The target was the pilus assembly protein PilZ from Mesoaciditogaceae.

Target sequence: MAYFFEEVDINHIKPGLPLKIEVSSTNEFSGGEFKSTVDDIQGDLLKAGMPSLKGRFVPIPIGMMARISAVDQSSVYVFYASVLSNGEENGMTVTTFKLRSTIRRVQRRRFLRFEFIMNGTLKVAGTDQVYDFMTKDISAGGLRILMKANVDPGQIVLVTLDIDENLKLHDQQSQIVRKNDVESSELSEYGLTFLNMTSSFEDRMTRFVFKLELKSRGGKDD

Starting nanobody, numbered sequentially along the chain: QVQLQESGGGLVQAGGSLRLSCAASGTIDSLDKMGWYRQAPGKEREFVATITYFGFIDYADSVKGRFTISRDNAKNTVYLQMNSLKPEDTAVYYCAVLDDVINIVIYWGQGTQVTVSS

The two are predicted to dock like this:
């Protein structure tokens, strides 16, 4: 299936990258979201500084599975790995993880959302059904919208929306990924993700979202 | 190509239990997750639960504490144990495979009817 993420090997995870490490709770260990940094990569082994939570180092038990995000300037790398060892190397506390999944790379900016209010239209692919919507927020990779519609998660839709003078969508292929009822309203809230984004489209979306971030910081005085 | 086959639906009295199963044919990437959605008559399809290959689980608030999702990786099968069923749980339940990173639905099942009578 063609999506806007890509599979990469572990050598894309460079020393120095910050890590977010998610571990589920068990009867013997309180899970949570830990922080660390990449120390070294050796084959399918990821050596990291011992994970920390609220400023305290935590030796995550050997054998536990972790969902790990590594972040560089432009990308988030997501994968699963298990704890192989906790120890000390060159005077530093180190946790070694063994890779257990493929690694997916996603543009970092796709996770940042900013308030954005604009009217647009949405057509259900392969049908004559067209709906008017209003946006609530925008990211480089998608929209959260309100509309009165009969559209389900998983459906492919074509979005027409004038985002900015230099960024106009016409029948932009997208997928509905969430639907929530809105209390006291006949409208429903939908999350959608843009499909088949080109590098040029991603760059223009990123620049627009960055403008919104700057405007929201300066616009607090208005 | 993956095909999803749901089973275990049916009619049950309020307070009762049902267990749904969904078997997948073909290979599912370890970074894809399996889960359940449901669609009640006259309502839109809604999220119920997901579980990753590695056992990370998420539930909708409306079912948390009553429903349990589990997965048998050797059988490529996901289960939904539904306890303390209410009439408002009546729906067609759909199995789904999703991307774990951005939550795009890759495959849908055909659905299985669950009816909870008062």
């Amino acid at each position: 299936m063609a999506y806007f993420f890509e599979e990469v090997d572990i050598n894309h995870i460079k020393p120095g990258l910050p890590l977010k490490i998610e571990v589920s709770s068990t009867n013997e260990f309180s899970g949570g979201e830990f922080k660390s940094t990449v120390d070294d990569i050796q084959g399918d082994l990821l050596k990291a500084g011992m994970p920390s939570l609220k400023g305290r180092f935590v030796p995550i038990p050997i054998g536990m599975m972790a969902r790990i995000s590594a972040v560089d300037q432009s990308s988030v790398y997501v994968f699963y790995a298990s704890v192989l060892s906790n120890g000390e190397e060159n005077g530093m506390t180190v946790t070694t993880f063994k890779l257990r999944s493929t690694i997916r790379r996603v543009q970092r900016r796709r996770f940042l959302r900013f308030e954005f209010i604009m009217n647009g239209t949405l057509k259900v692919a392969g049908t004559d059904q067209v709906y008017d919507f209003m946006t609530k927020d925008i990211s480089a990779g998608g929209l959260r919208i309100l509309m009165k519609a009969n559209v389900d998660p998983g459906q492919i839709v074509l979005v027409t929306l004038d985002i900015d003078e230099n960024l106009k969508l016409h029948d932009q292929q997208s997928q509905i990924v969430r639907k929530n009822d809105v209390e006291s309203s006949e409208l429903s809230e939908y999350g959608l993700t843009f499909l088949n984004m080109t590098s040029s489209f991603e760059d223009r979306m990123t620049r627009f979202v960055f403008k919104l971030e700057l405007k929201s910081r300066g616009g607090k005085d208005d | 190509q993956v095909q999803l086959q749901e089973s275990g639906g049916g009619l049950v009295q309020a307070g009762g239990s049902l267990r749904l199963s969904c078997a997948a044919s073909g290979t599912i990437d370890s970074l894809d997750k399996m889960g359940w959605y449901r669609q009640a008559p006259g309502k839109e399809r809604e999220f119920v639960a997901t579980i990753t290959y590695f056992g990370f689980i998420d539930y909708a608030d409306s079912v948390k504490g009553r429903f349990t999702i589990s997965r048998d990786n050797a059988k490529n099968t996901v289960y939904l144990q539904m306890n303390s069923l209410k009439p408002e749980d009546t729906a067609v339940y759909y199995c789904a495979v999703l991307d774990d990173v951005i939550n795009i639905v890759i495959y849908w099942g055909q659905g299985t009817q669950v009816t909870v009578s008062s």

Every structure and effect here came from computing and comparing predicted complexes, not from measurement.

Round 1 evaluated F54A with D99P, and this binder was predicted to bind far more weakly than the starting design. In CDR2, F54 had rested against the target's M65, Y80, R100 and S101, whereas alanine reached only Y80. In CDR3, proline kept D99's contact with target F5 but gave up its salt bridge to R104. Losing the ring's broad surface was a plausible cause, though the mutations were not separated. Neither was kept.

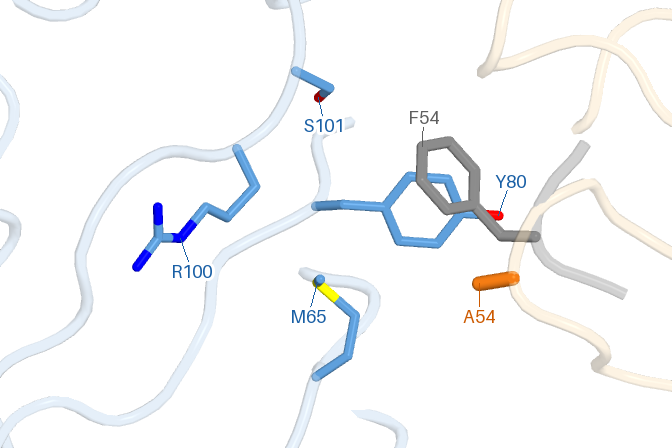
F54A beside target M65, Y80, R100 and S101, with the old side chain gray, the new one orange and target residues blue. In every panel, a dashed line is a polar contact in that particular model; the text follows the consensus of the predictions, so the two can differ.

As long as L31H and F54L were both included, the round 2 binder was expected to underperform the working design, still the starting sequence. In CDR1, L31 had lain along target Y80 and S101 through R104, with a backbone hydrogen bond to R104. Histidine shifted toward target V78 and F79 and bonded to the T102 backbone instead. Binder L54 kept target M65 and Y80 but exchanged R100 and S101 for S24, A66 and R67. The new contacts apparently did not make up for the old, and both mutations were dropped.

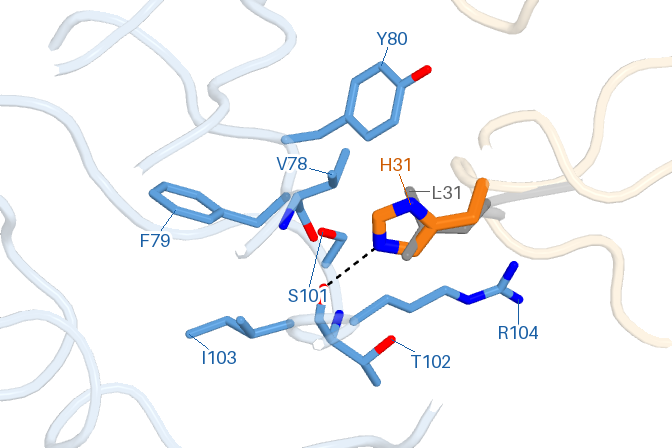
L31H among target V78, F79, Y80 and S101 through R104.

When it came to N103D in round 3, predicted binding got worse. This CDR3 residue only grazed target V177 as asparagine, and Q175 and V177 as aspartate. Such faint contacts did not explain the decline. N103 stayed.

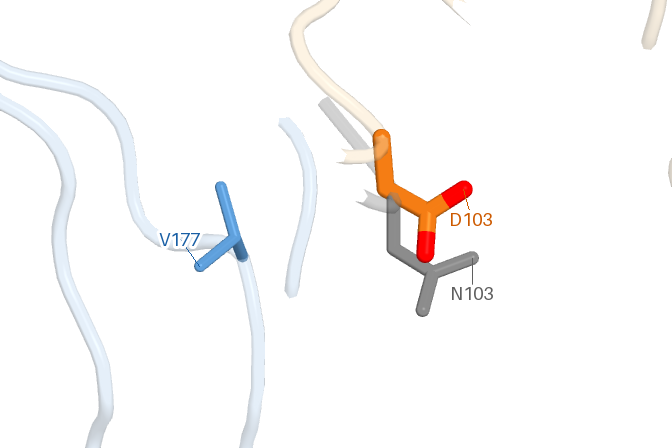
N103D next to target V177.

If tested, round 4's S30G with F54K was expected to come out far behind the working design. Binder S30 had only brushed target R100, S101 and T102, and the variant could not be placed reliably. A flexible, charged lysine may have been a poor substitute for a ring against target M65 and Y80, although glycine could also have loosened CDR1. Both were discarded.

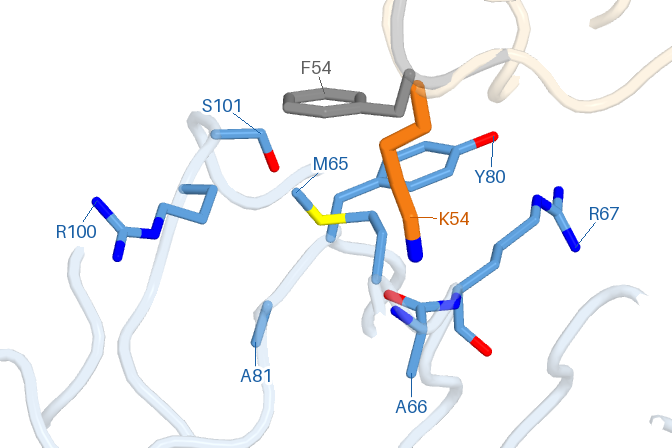
F54K laid onto the earlier design's pose, near target M65, R67, Y80 and R100.

Given D99M, the round 5 variant was expected to roughly equal the working design in binding. Methionine still touched target F5 but could not pair with R104. The binder shifted, and its D58 found a salt bridge to target R67, which may have offset the loss. The working design retained D99.

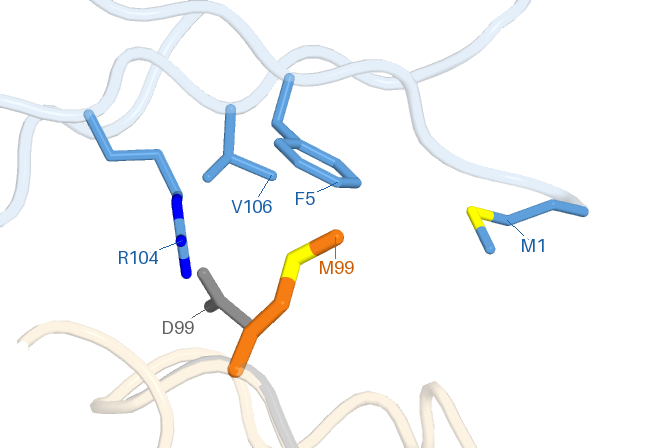
D99M with target M1, F5, R104 and V106, the old binder laid onto the new pose.

Modelled engagement of the target by round 6's I104L variant persisted essentially unchanged. This CDR3 side chain still met target Y3, T193 and L195, trading F4 for M1 and Q175. The patch seemed to accept either shape of aliphatic side chain, and the mutation was not adopted.

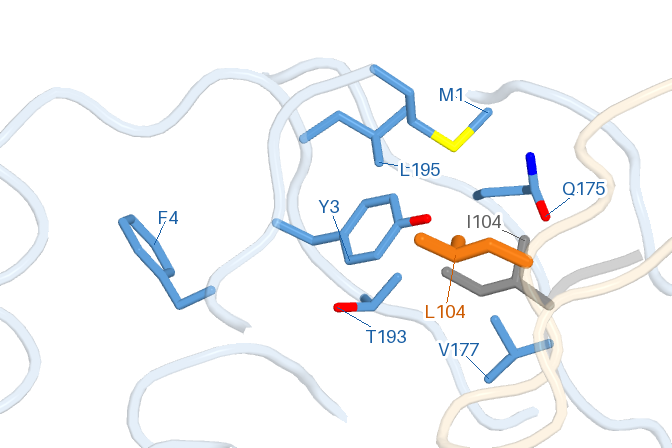
I104L among target M1, Y3, F4, Q175, T193 and L195.

Round 7 evaluated L31P with V101T, and this binder was predicted to bind far more weakly than the working design. No dependable binding arrangement emerged. Proline restricts the backbone and may have disturbed L31's hold on target Y80 and R104. Threonine brought a hydroxyl to a CDR3 site that had faced the target's nonpolar V78 and V106. Either could have been costly, and neither was kept.

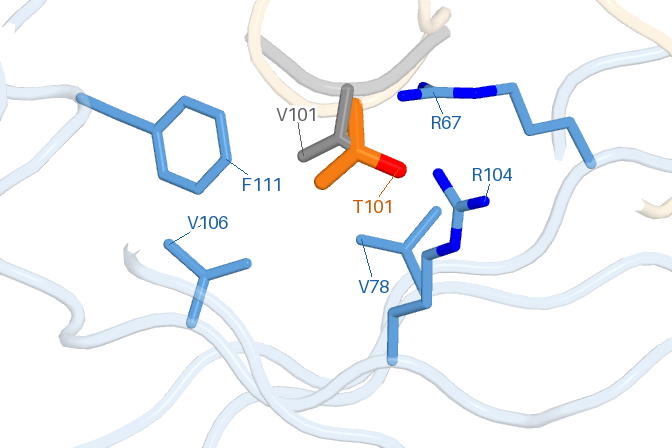
V101T near target R67, V78, R104, V106 and F111.

As long as it carried F54A and I102K, the round 8 binder was predicted to underperform the working design severely. Its position on the target was uncertain, leaving only the old contacts to reason from. Alanine again removed the ring from target M65 and Y80, while lysine put a charge where binder I102 had leaned on target F5. Two hydrophobic contacts had probably been weakened together. The pair was dropped.

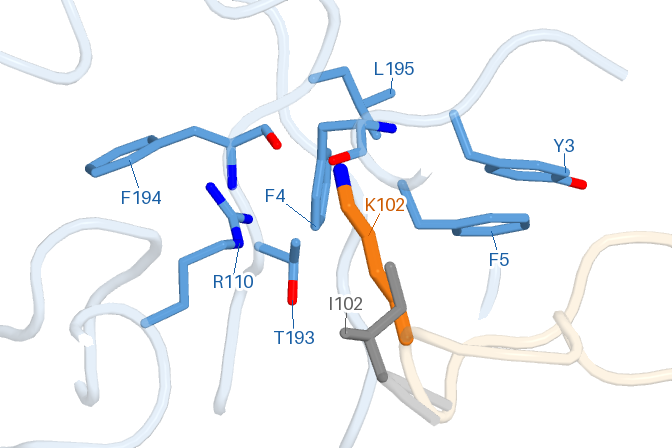
I102K laid onto the earlier design's pose, near target Y3, F4, F5 and R110.

When it came to D100F in round 9, computed binding got worse. In CDR3, D100 had held target R67 through a salt bridge and a backbone hydrogen bond, and had also hydrogen-bonded to Y80. Phenylalanine merely lay against R67. The binder moved, separating its D29 from target R104 and its L31 from target Y80. The site appeared to prefer a carboxylate's charge and hydrogen bonding to bulk, and D100 stayed.

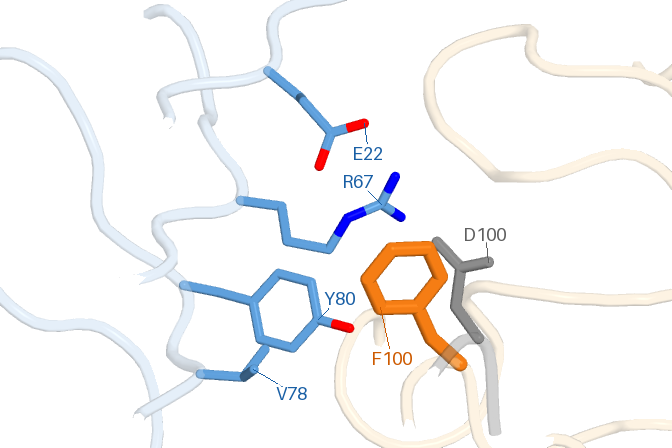
D100F with target E22, R67, V78 and Y80, the old binder laid onto the new pose.

If tested, round 10's L31D with I106V was expected to finish far behind the working design. The complex was too uncertain to show new contacts. Aspartate placed a charge where leucine had covered target Y80, possibly a costly place to shed water, and valine shortened a CDR3 side chain that had reached target Y3. Neither mutation went forward.

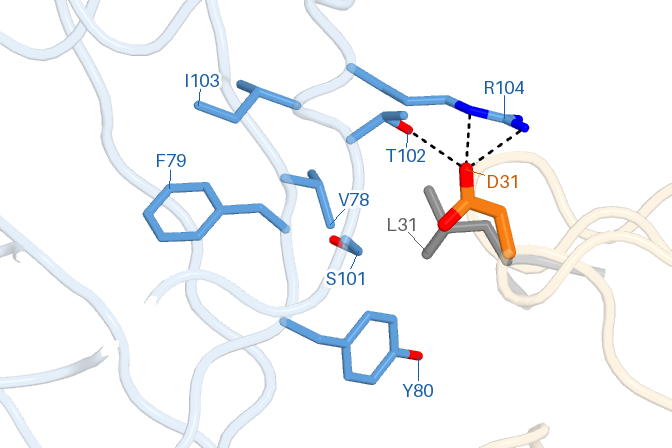
L31D among target V78, F79, Y80 and S101 through R104.

Given S30D and D58K, the round 11 variant was expected to surpass the working design in binding. Where serine had only skimmed the target's R100 to T102 loop, aspartate settled against S101. Binder I102 also gained contact with target F111. Position 58 in CDR2 made no lasting contact as either residue, so the structure pointed toward D30, though this round could not divide the credit. Both mutations entered the working design.

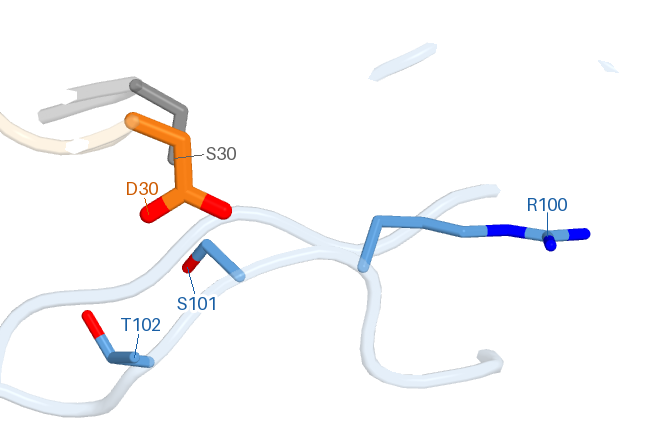
S30D beside target R100, S101 and T102.

Predicted engagement of the target by round 12's F54P and V101R variant waned sharply, and no trustworthy placement was found. Proline removed the CDR2 ring that had covered target M65 and Y80. Binder V101 had by then been nestled against target V78, R104 and F111, where a long, positive arginine might have met both crowding and repulsion. Both mutations were left out.

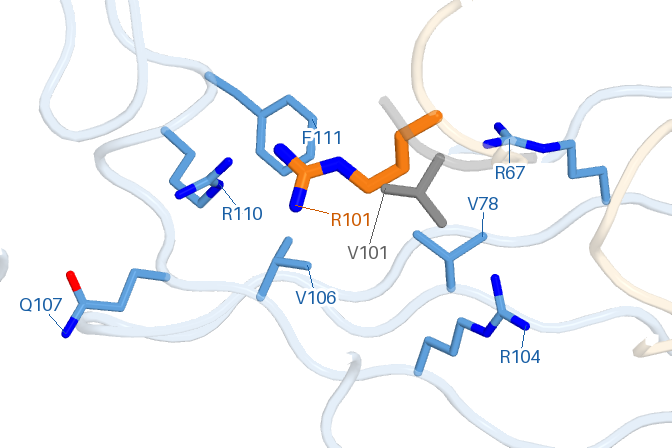
V101R laid onto the earlier design's pose, near target V78, R104, V106 and F111.

Round 13 evaluated D32S, and this binder was predicted to bind more strongly than the working design. The CDR1 aspartate had formed a salt bridge with target R104, while serine made no consistent contact. Binder D99 regained its own bridge to that arginine and binder D30 reached target T102, although binder L31 lost its backbone bond to R104. With the binder's D29 and D99 available to pair with the arginine, D32 may have been surplus negative charge. D32S was carried forward.

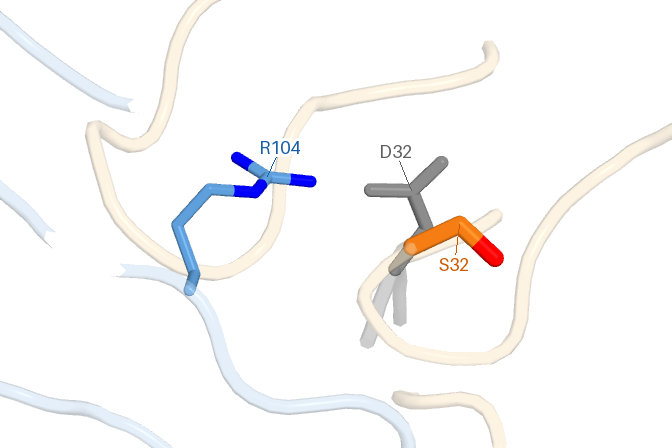
D32S next to target R104.

As long as I28L and N103D were included together, the round 14 binder was expected to outbind the working design. Position 28 in CDR1 had no stable target contact before or after. Binder N103 had by then rested on target V177 and hydrogen-bonded to its backbone, whereas aspartate scarcely reached it. The contacts did not account for the gain. N103D alone had been unfavorable in round 3, so either I28L or the changed background may have made the difference. Both mutations were kept.

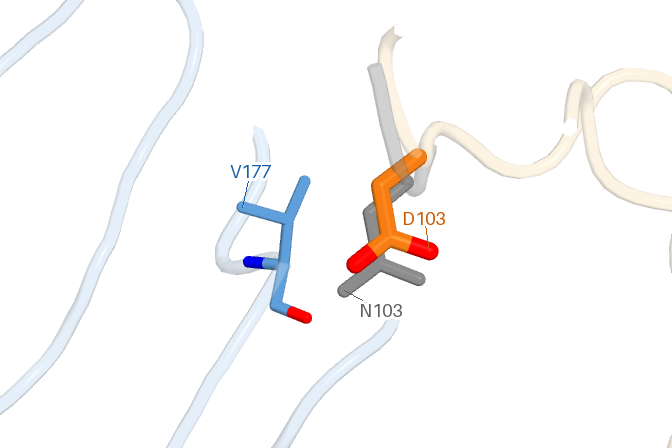
N103D alongside target V177.

When it came to D30S in round 15, modelled binding got worse. Aspartate had sat against target S101 and T102, hydrogen-bonding to both the backbone and side chain of T102. Serine lost those bonds and only brushed the loop. Because binder K58 remained, this reversal supported a contribution from D30 itself, which was retained.

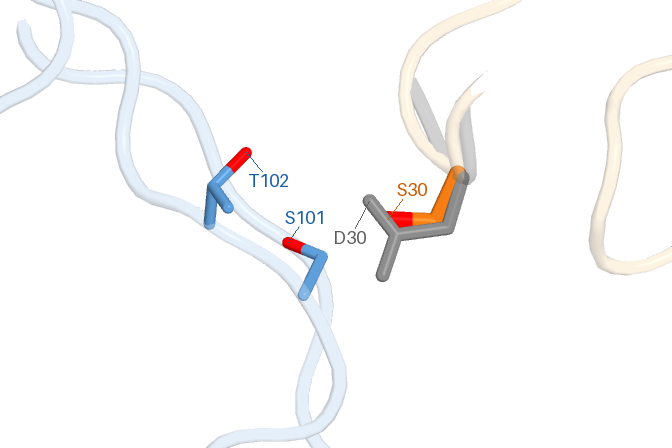
D30S with target S101 and T102, the old binder laid onto the new pose.

If tested, round 16's L31F with V101F was expected to come out far behind the working design. Binder residue 31 left target Y80 for V78, F79 and T102, while binder residue 101 left target R104 for R67 and Y80. The binder shifted, breaking D30's hydrogen bonds to target T102. Both rings touched target V78, suggesting that together they were too bulky for the earlier fit. Neither was adopted.

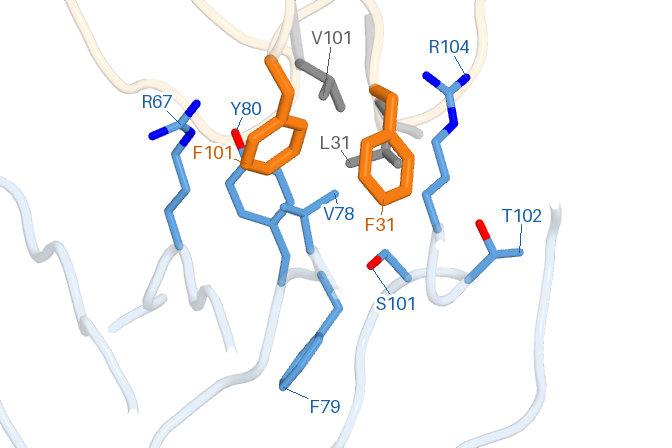
L31F and V101F among target R67, V78, F79, Y80, T102 and R104.

The best design overall was the one from round 14, carrying I28L, S30D, D32S, D58K and N103D. It was predicted to bind far better than the start, with a confidently modelled interface.

Final sequence: QVQLQESGGGLVQAGGSLRLSCAASGTLDDLSKMGWYRQAPGKEREFVATITYFGFIKYADSVKGRFTISRDNAKNTVYLQMNSLKPEDTAVYYCAVLDDVIDIVIYWGQGTQVTVSS

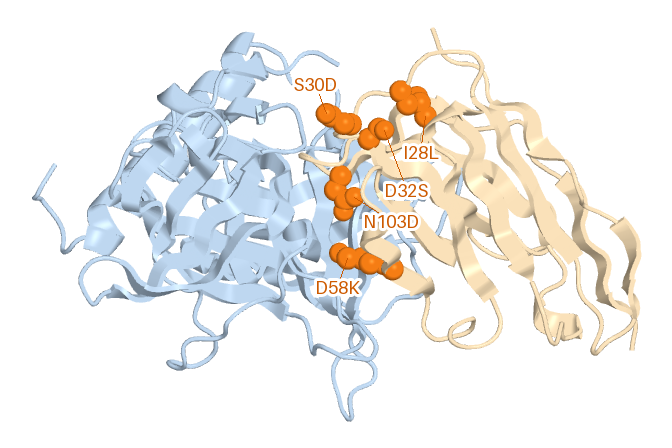
The whole final complex, with the target pale blue, the binder pale orange and side chains that differ from the start as orange spheres.

Taken together, the predictions favored hydrophobic cover around target M65, V78 and Y80. The binder supplied it with aromatic rings at F54 and F56 and modest aliphatic side chains at L31 and V101. Every variant altering 31, 54 or 101 fared worse, although each carried two mutations, and F56 was never varied. Further along CDR3, I102 met target F5, position 104 accepted isoleucine or leucine near target T193, and V105 made a backbone hydrogen bond to target Q175.

The predictions also favored well-placed aspartates: binder D100 against target R67 and Y80, and binder D30 against target T102. Target R104 paired with the binder's D29 and D99, but methionine was tolerated at 99 and serine was preferred to aspartate at 32, so a salt bridge was not automatically an asset. The changes to avoid, by these predictions, were removing the ring at binder position 54, putting polar groups, charge or extra bulk at 31 and 101 or proline at 31, and giving up the hydrogen-bonding aspartates at 30 and 100.